An arginine stands out at this site on the nitrate reductase molybdenum cofactor assembly chaperone from a Planctomycetota bacterium. Set beside a hydrophobic patch, it hydrogen-bonds to the backbone of three consecutive residues in helix 3 of the starting minibinder. All structures and binding changes described here are computed, not measured in a laboratory.

Target sequence: MLRGGAEMRPGPEVHDALACLLTYPGEAGGVERYTAAVAVVGRACPESAEELRGFLEGIATLDGGRLEELYTRTFDNVADRSLEVGWQLFGENYARGVLMVRFRALMREHGITEQTELPDHLTHVLAVLGRVPDKLASALAAGQVHQAVEKIHENLATIESPWVGVLGATLRVLELHSPLADAAQEAVR

Starting binder: MINLRGENFTQEEKKELIKEAAKLAPPEAREAFIELVEERSGYLSSEEFKEYYIFMFGLTEEDVEQ

In silico complex, binder last:
Amino acid sequence: MLRGGAEMRPGPEVHDALACLLTYPGEAGGVERYTAAVAVVGRACPESAEELRGFLEGIATLDGGRLEELYTRTFDNVADRSLEVGWQLFGENYARGVLMVRFRALMREHGITEQTELPDHLTHVLAVLGRVPDKLASALAAGQVHQAVEKIHENLATIESPWVGVLGATLRVLELHSPLADAAQEAVR
Amino acid sequence: MINLRGENFTQEEKKELIKEAAKLAPPEAREAFIELVEERSGYLSSEEFKEYYIFMFGLTEEDVEQ
Repeated sequence: MLRGGAEMRPGPEVHDALACLLTYPGEAGGVERYTAAVAVVGRACPESAEELRGFLEGIATLDGGRLEELYTRTFDNVADRSLEVGWQLFGENYARGVLMVRFRALMREHGITEQTELPDHLTHVLAVLGRVPDKLASALAAGQVHQAVEKIHENLATIESPWVGVLGATLRVLELHSPLADAAQEAVR
Repeated sequence: MINLRGENFTQEEKKELIKEAAKLAPPEAREAFIELVEERSGYLSSEEFKEYYIFMFGLTEEDVEQ
């Protein structure tokens, strides 16, 4: 029932939409791009729709400059809310360096252009998860990315950030990679 | 040569495999790297572990016995 024959394994489209919601909004068009991305995620993962509505409500009255400022204050100025998966899991050490090298290699393999962010930035990580083979996507989602996103999600909740809803939606999509979701579906039958 | 032929890895086998590949890390970082990778792999099924291990350590077909 949960991910049975009607549901698709999460692919590039939903992952890229989540990445859009976590991308610096720029001077113009950010609210419009975020609104379109919310629609994509909501269709692919209906369980996320309510919290994504909360996100859009939280930014609805912001002009481009205020949205840019809010993004920066939320993610760029506080280490505990930073969007680098390797930083959240390992801090600045050898393991993070390894993770960045490995993600950069996957991005090259799958034709993902490295943007200005580091390879372990969640926007790059999500693009990778949407394109790699299913077993690797599941291992990365379950082994690393879900825990990093949970940490960021909790820290956003303490400041009542609108992005709480985006990180919540990210968790829901990451869980769609899980073999346990397949087993839970069988158990319901 | 690293043996990943099994379909079911015990936690102890995962630890031994991680220690073997961690020899690629600088000596001063090795212990910490082992601990961090063990924490991240403990929740994985054996199939997930194999994929994660190959990914994290950058292993090729030449590095792994099938």

The binder has 66 residues, so any higher residue number belongs to the target. Each round makes substitutions in the incumbent, the best design so far, and is judged against it.

## Round 1: L36M+R40Y+F55Y

Problem: What happens when three interface residues change together?

Solution: L36M+R40Y+F55Y is expected to reduce affinity greatly, so the starting design stays. In it, L36 and R40 touch target F90, R40 hydrogen-bonds to Q147, and F55 nestles among target L99, F103, L106, L136 and L140. A tyrosine hydroxyl may suit that oily patch poorly, but the variant cannot be placed reliably, and no single substitution can be blamed.

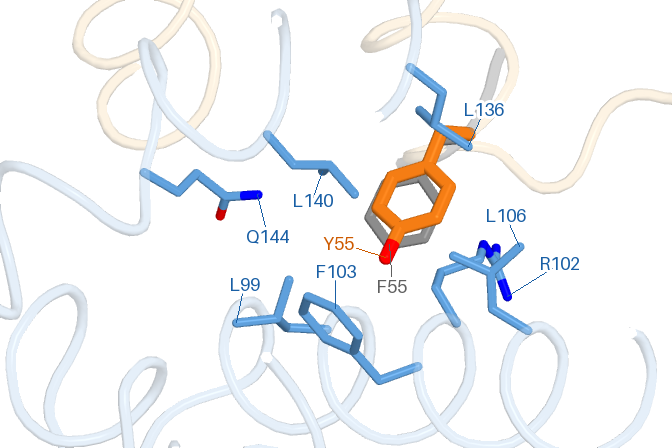
F55Y, overlaid on the earlier design's pose near target L99, R102 and L140, with the old side chain gray, the new one orange and target residues blue. Throughout, dashed lines are the polar contacts of just the one model drawn; some don't hold up in repeat predictions, and the text doesn't count them.

## Round 2: R5K

Problem: Does exchanging one positive residue for another in a binder loop matter?

Solution: R5K is expected to enhance affinity and is carried forward. Neither arginine nor lysine makes lasting contact with the target here, so the contacts do not explain the gain.

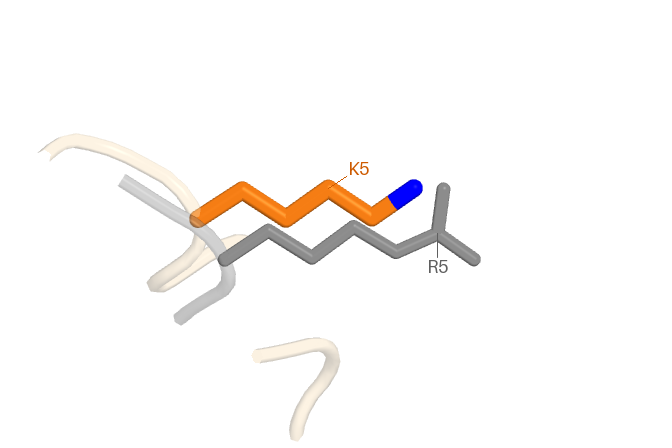
R5K, with no target residue near enough to show.

## Round 3: E35K+G42P

Problem: How does helix 2 respond to a charge reversal and a proline?

Solution: Expected to enhance affinity, E35K+G42P joins the incumbent. Neither position engages the target before or after, but their neighbours shift. Binder E28 takes over contact with target Y94 from A25, A29 and F33, while A29 meets A95 and A32 meets F90. The helix may sit more favorably, though either substitution could be responsible.

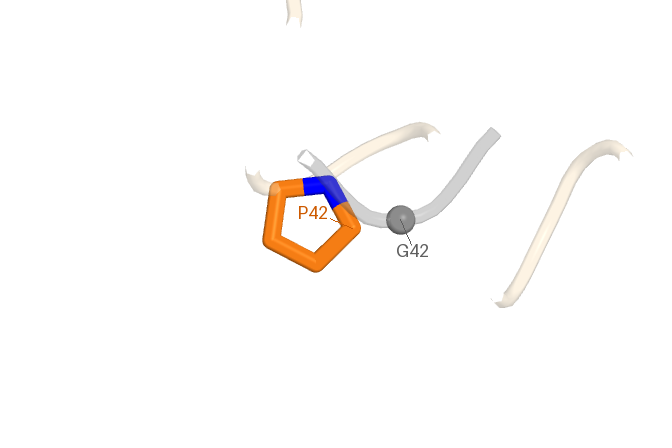
G42P, with no target residue within drawing distance.

## Round 4: R40N+S45Y

Problem: What follows from a shorter side chain at binder position 40 and an aromatic one in the next loop?

Solution: R40N+S45Y is expected to reduce affinity sharply and is dropped. In the incumbent, R40 hydrogen-bonds to the backbone of target A142 and rests against G143, while S45 has no regular partner. The variant has no dependable modelled placement. Asparagine may be too short to reach that backbone, but the tyrosine could also contribute.

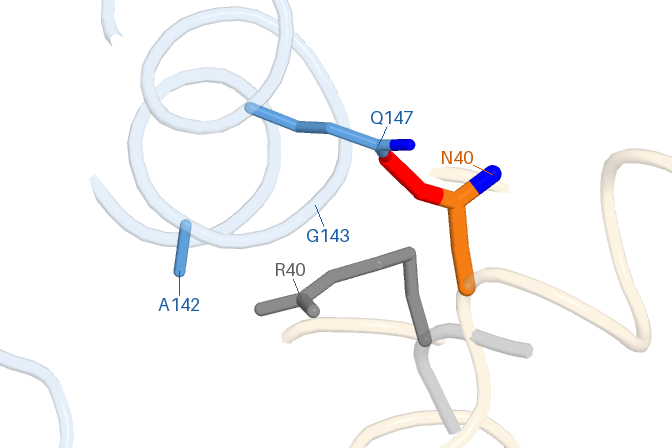
R40N beside target A142, G143 and Q147.

## Round 5: E28N

Problem: What does a shorter, neutral side chain do at binder position 28?

Solution: E28N is expected to leave affinity about the same, and the incumbent keeps E28. Both side chains lie against target Y94, suggesting that this contact does not need a negative charge.

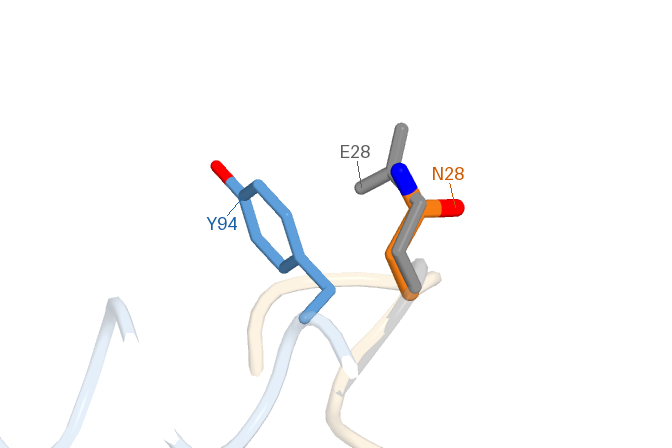
E28N next to target Y94.

## Round 6: R40K+Y52A

Problem: How does the binder fare with lysine at position 40 and alanine at 52?

Solution: The pair is expected to reduce affinity greatly and is not kept. K40 still touches target G143 but loses the bond to A142. Y52 lies across target A139, L140, G143 and Q144, hydrogen-bonding to the G143 backbone and to Q144, whereas alanine only grazes A139 and Q144. New contacts from binder L44 and M56 apparently cannot offset the combined losses.

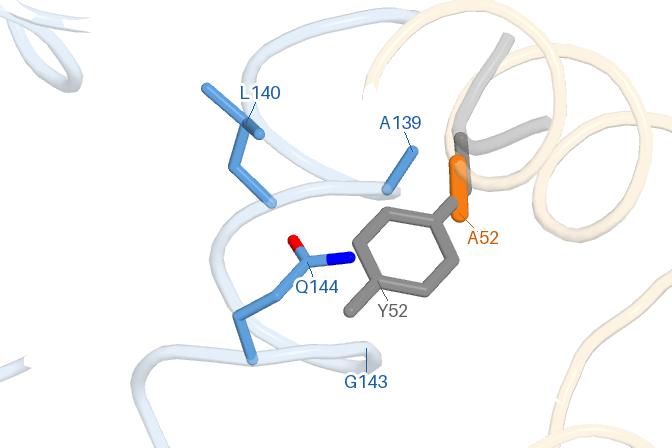
Y52A facing target A139, L140, G143 and Q144.

## Round 7: Y52L

Problem: What is the effect of leucine alone at binder position 52?

Solution: Y52L is expected to reduce affinity, so tyrosine stays. Leucine reaches target G143 and Q144 but gives up A139, L140 and both hydrogen bonds, although binder M56 gains contact with Q144. This single substitution suggests that tyrosine's broad ring, its hydroxyl or both matter here.

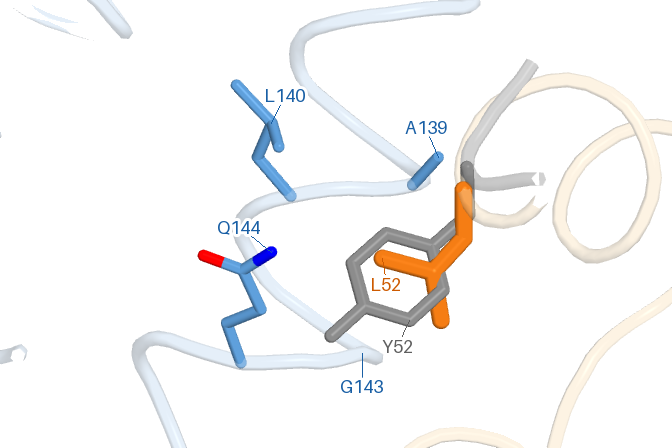
Y52L with target A139, L140, G143 and Q144.

## Round 8: A29L+E47L

Problem: What comes of adding a leucine to each contacting helix?

Solution: A29L+E47L is expected to reduce affinity steeply, and the incumbent stands. A29 touches only target A95, while leucine also reaches Y94 and V98. L47 stays against target K135 but cannot form glutamate's salt bridge. Elsewhere, binder Y52 loses its bond to Q144, and the F57 backbone gains one to R102. Lost charge pairing or a nudge from the bulkier L29 may outweigh the added packing.

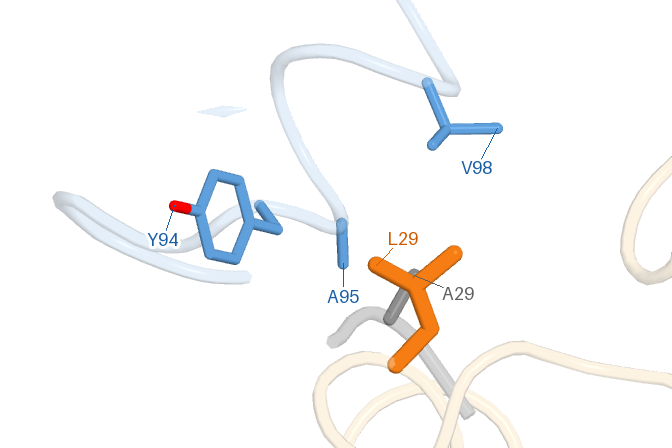
A29L near target Y94, A95 and V98.

## Round 9: F33M+L36Q+Y52I

Problem: What if two binder rings are replaced while position 36 turns polar?

Solution: Together, F33M+L36Q+Y52I is expected to reduce affinity and is set aside. M33 retains target V98 but loses F90 and A95. I52 keeps most of tyrosine's neighbours without its hydrogen bonds. Q36, however, holds on to L89 and F90 and adds bonds to the G143 backbone and Q147. The net result may conceal opposing effects.

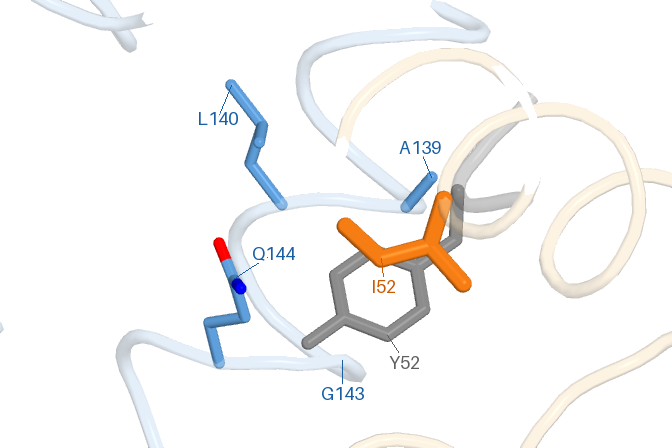
Y52I against target A139, L140, G143 and Q144.

## Round 10: L36Q

Problem: How does that glutamine perform by itself?

Solution: Alone, L36Q is expected to enhance affinity, and it enters the incumbent. Leucine touches target L89 and F90. Glutamine keeps F90 and hydrogen-bonds to the G143 backbone and Q147, while binder L44 also comes against G143. The amide plausibly suits this border between oily and polar surface. The loss in round 9 therefore points to F33M, Y52I or both.

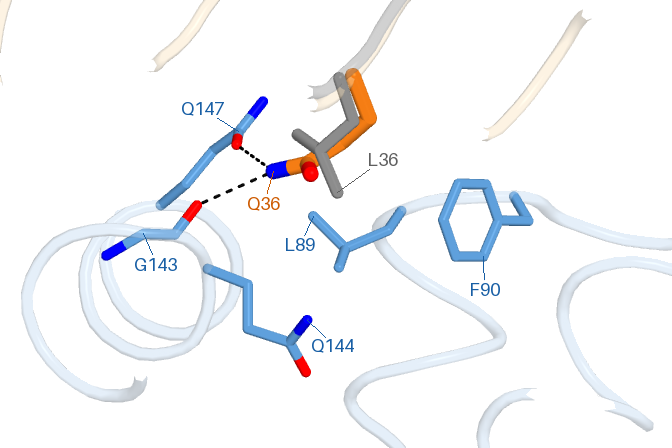
L36Q among target L89, F90, G143 and Q147.

## Round 11: Y52K

Problem: What does a positive charge do at binder position 52?

Solution: Y52K is expected to reduce affinity severely and is discarded. The incumbent's tyrosine covers target A139, L140 and G143 and bonds to Q144, whereas the lysine variant finds no convincing binding arrangement. A flexible, charged chain probably substitutes poorly for a flat ring on this partly nonpolar surface.

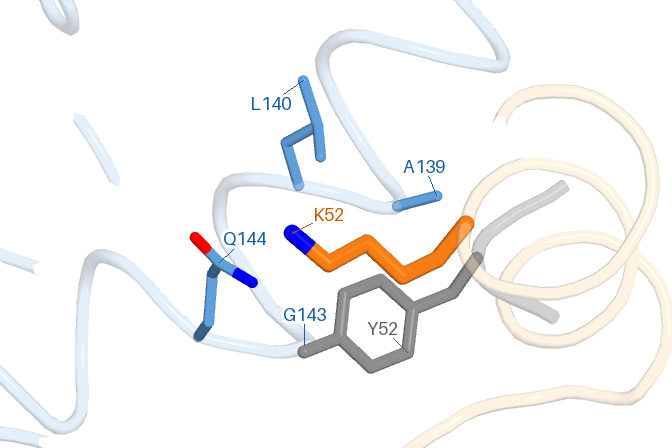
Y52K, superimposed on the earlier design's pose, with target A139, L140, G143 and Q144.

## Round 12: S45H+F55M

Problem: How do a loop histidine and a helix 3 methionine affect the binder?

Solution: S45H+F55M is expected to reduce affinity greatly, leaving the incumbent in place. S45 has no stable target contact, whereas F55 fits against target L99, R102, F103, L106 and L140. The variant's position on the target is uncertain. Losing the rigid, nonpolar ring is a plausible cause, though the histidine's effect is not separated.

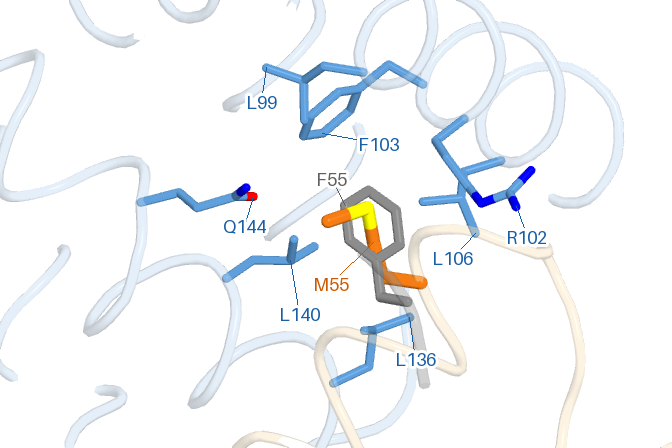
F55M amid target L99, R102, F103, L106 and L140.

## Round 13: Q36H

Problem: How does histidine compare with glutamine at binder position 36?

Solution: With Q36H, affinity is expected to hold roughly steady, so Q36 remains. Histidine keeps target F90 and the G143 backbone bond and adds L89, but the Q147 bond and binder L44's contact with G143 disappear. What the two residues share may matter most, or the gains and losses may cancel.

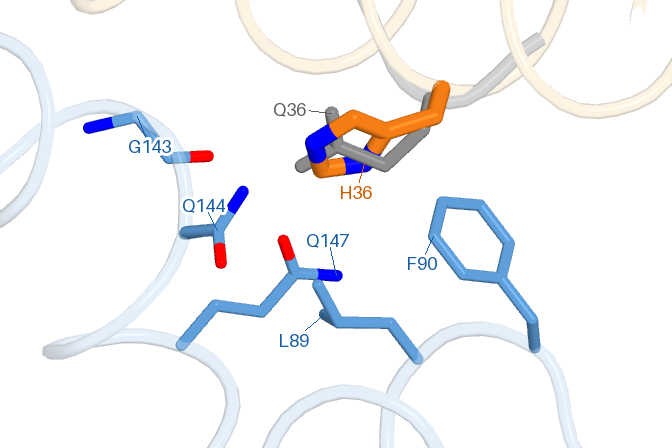
Q36H beside target L89, F90, G143 and Q147.

## Round 14: E48M+Y52F

Problem: What results from making helix 3 less polar?

Solution: E48M+Y52F is expected to reduce affinity and is not adopted. M48 still touches target S138 but loses the hydrogen bond to it and the contact with A139. F52 loses the Q144 bond and no longer meets A139 or L140. The polar groups may help seat this helix, but their separate contributions are unknown.

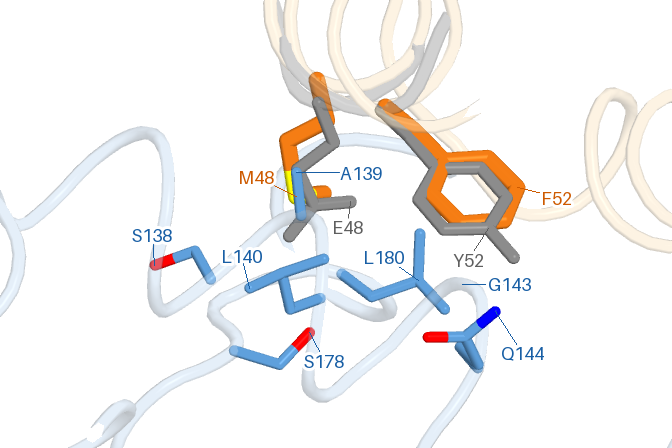
E48M+Y52F near target S138, A139, L140, G143 and Q144.

## Round 15: K23P+L24Y+Q66L

Problem: Do substitutions in helix 1 and at the binder's tail make a difference?

Solution: K23P+L24Y+Q66L is expected to enhance affinity and is retained. None of these positions contacts the target consistently, before or after, but nearby binder P26 now meets target V98. The helix 1 substitutions may reposition that loop, although the contacts cannot single out a cause.

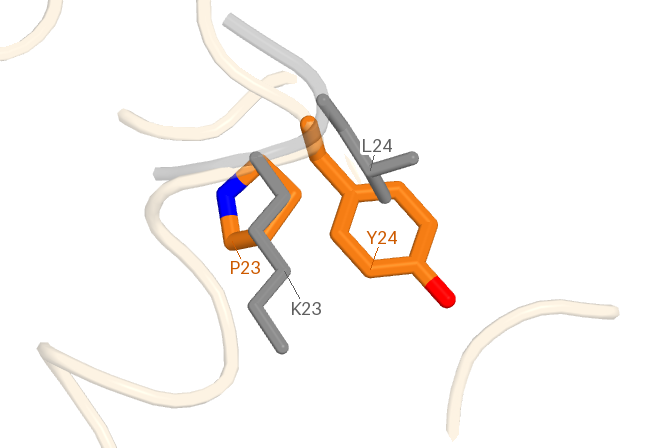
K23P+L24Y, with no target residue close enough to appear.

## The resulting design

The best design is the incumbent after round 15. It carries R5K+K23P+L24Y+E35K+L36Q+G42P+Q66L, a combination expected to enhance affinity greatly over the start, and its interface is predicted with confidence.

Final binder: MINLKGENFTQEEKKELIKEAAPYAPPEAREAFIKQVEERSPYLSSEEFKEYYIFMFGLTEEDVEL

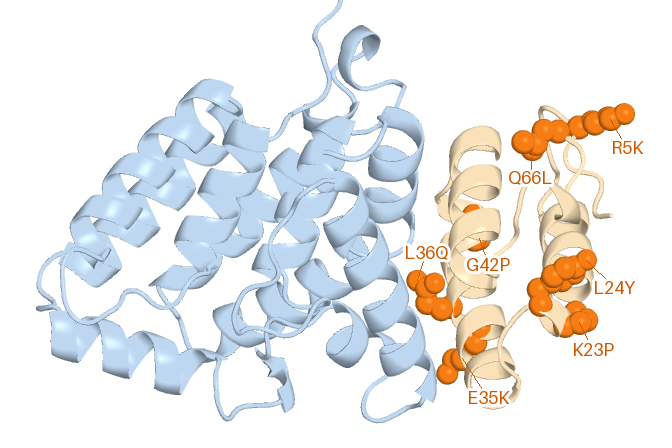
The final complex, with the target pale blue, the binder pale orange and side chains that differ from the start as orange spheres.

## What this target wants

On binder helix 3, the predictions favor tyrosine at 52, covering target A139 and L140 and hydrogen-bonding to G143 and Q144. They also favor keeping F55 in the hydrophobic patch, where target R102 bonds to the binder backbone, and E48 within reach of S138, though both are varied only in combinations.

On helix 2, they favor glutamine or histidine at 36, able to touch target F90 while bonding to the G143 backbone. With less certainty, they support a small residue at 29, phenylalanine at 33 and arginine at 40 reaching the A142 backbone.

The predictions argue against replacing Y52 with aliphatic or charged side chains, and against trading polar partnerships for hydrophobic bulk. They also reward looking beyond the interface, since every retained substitution except L36Q lies at a position without steady target contact.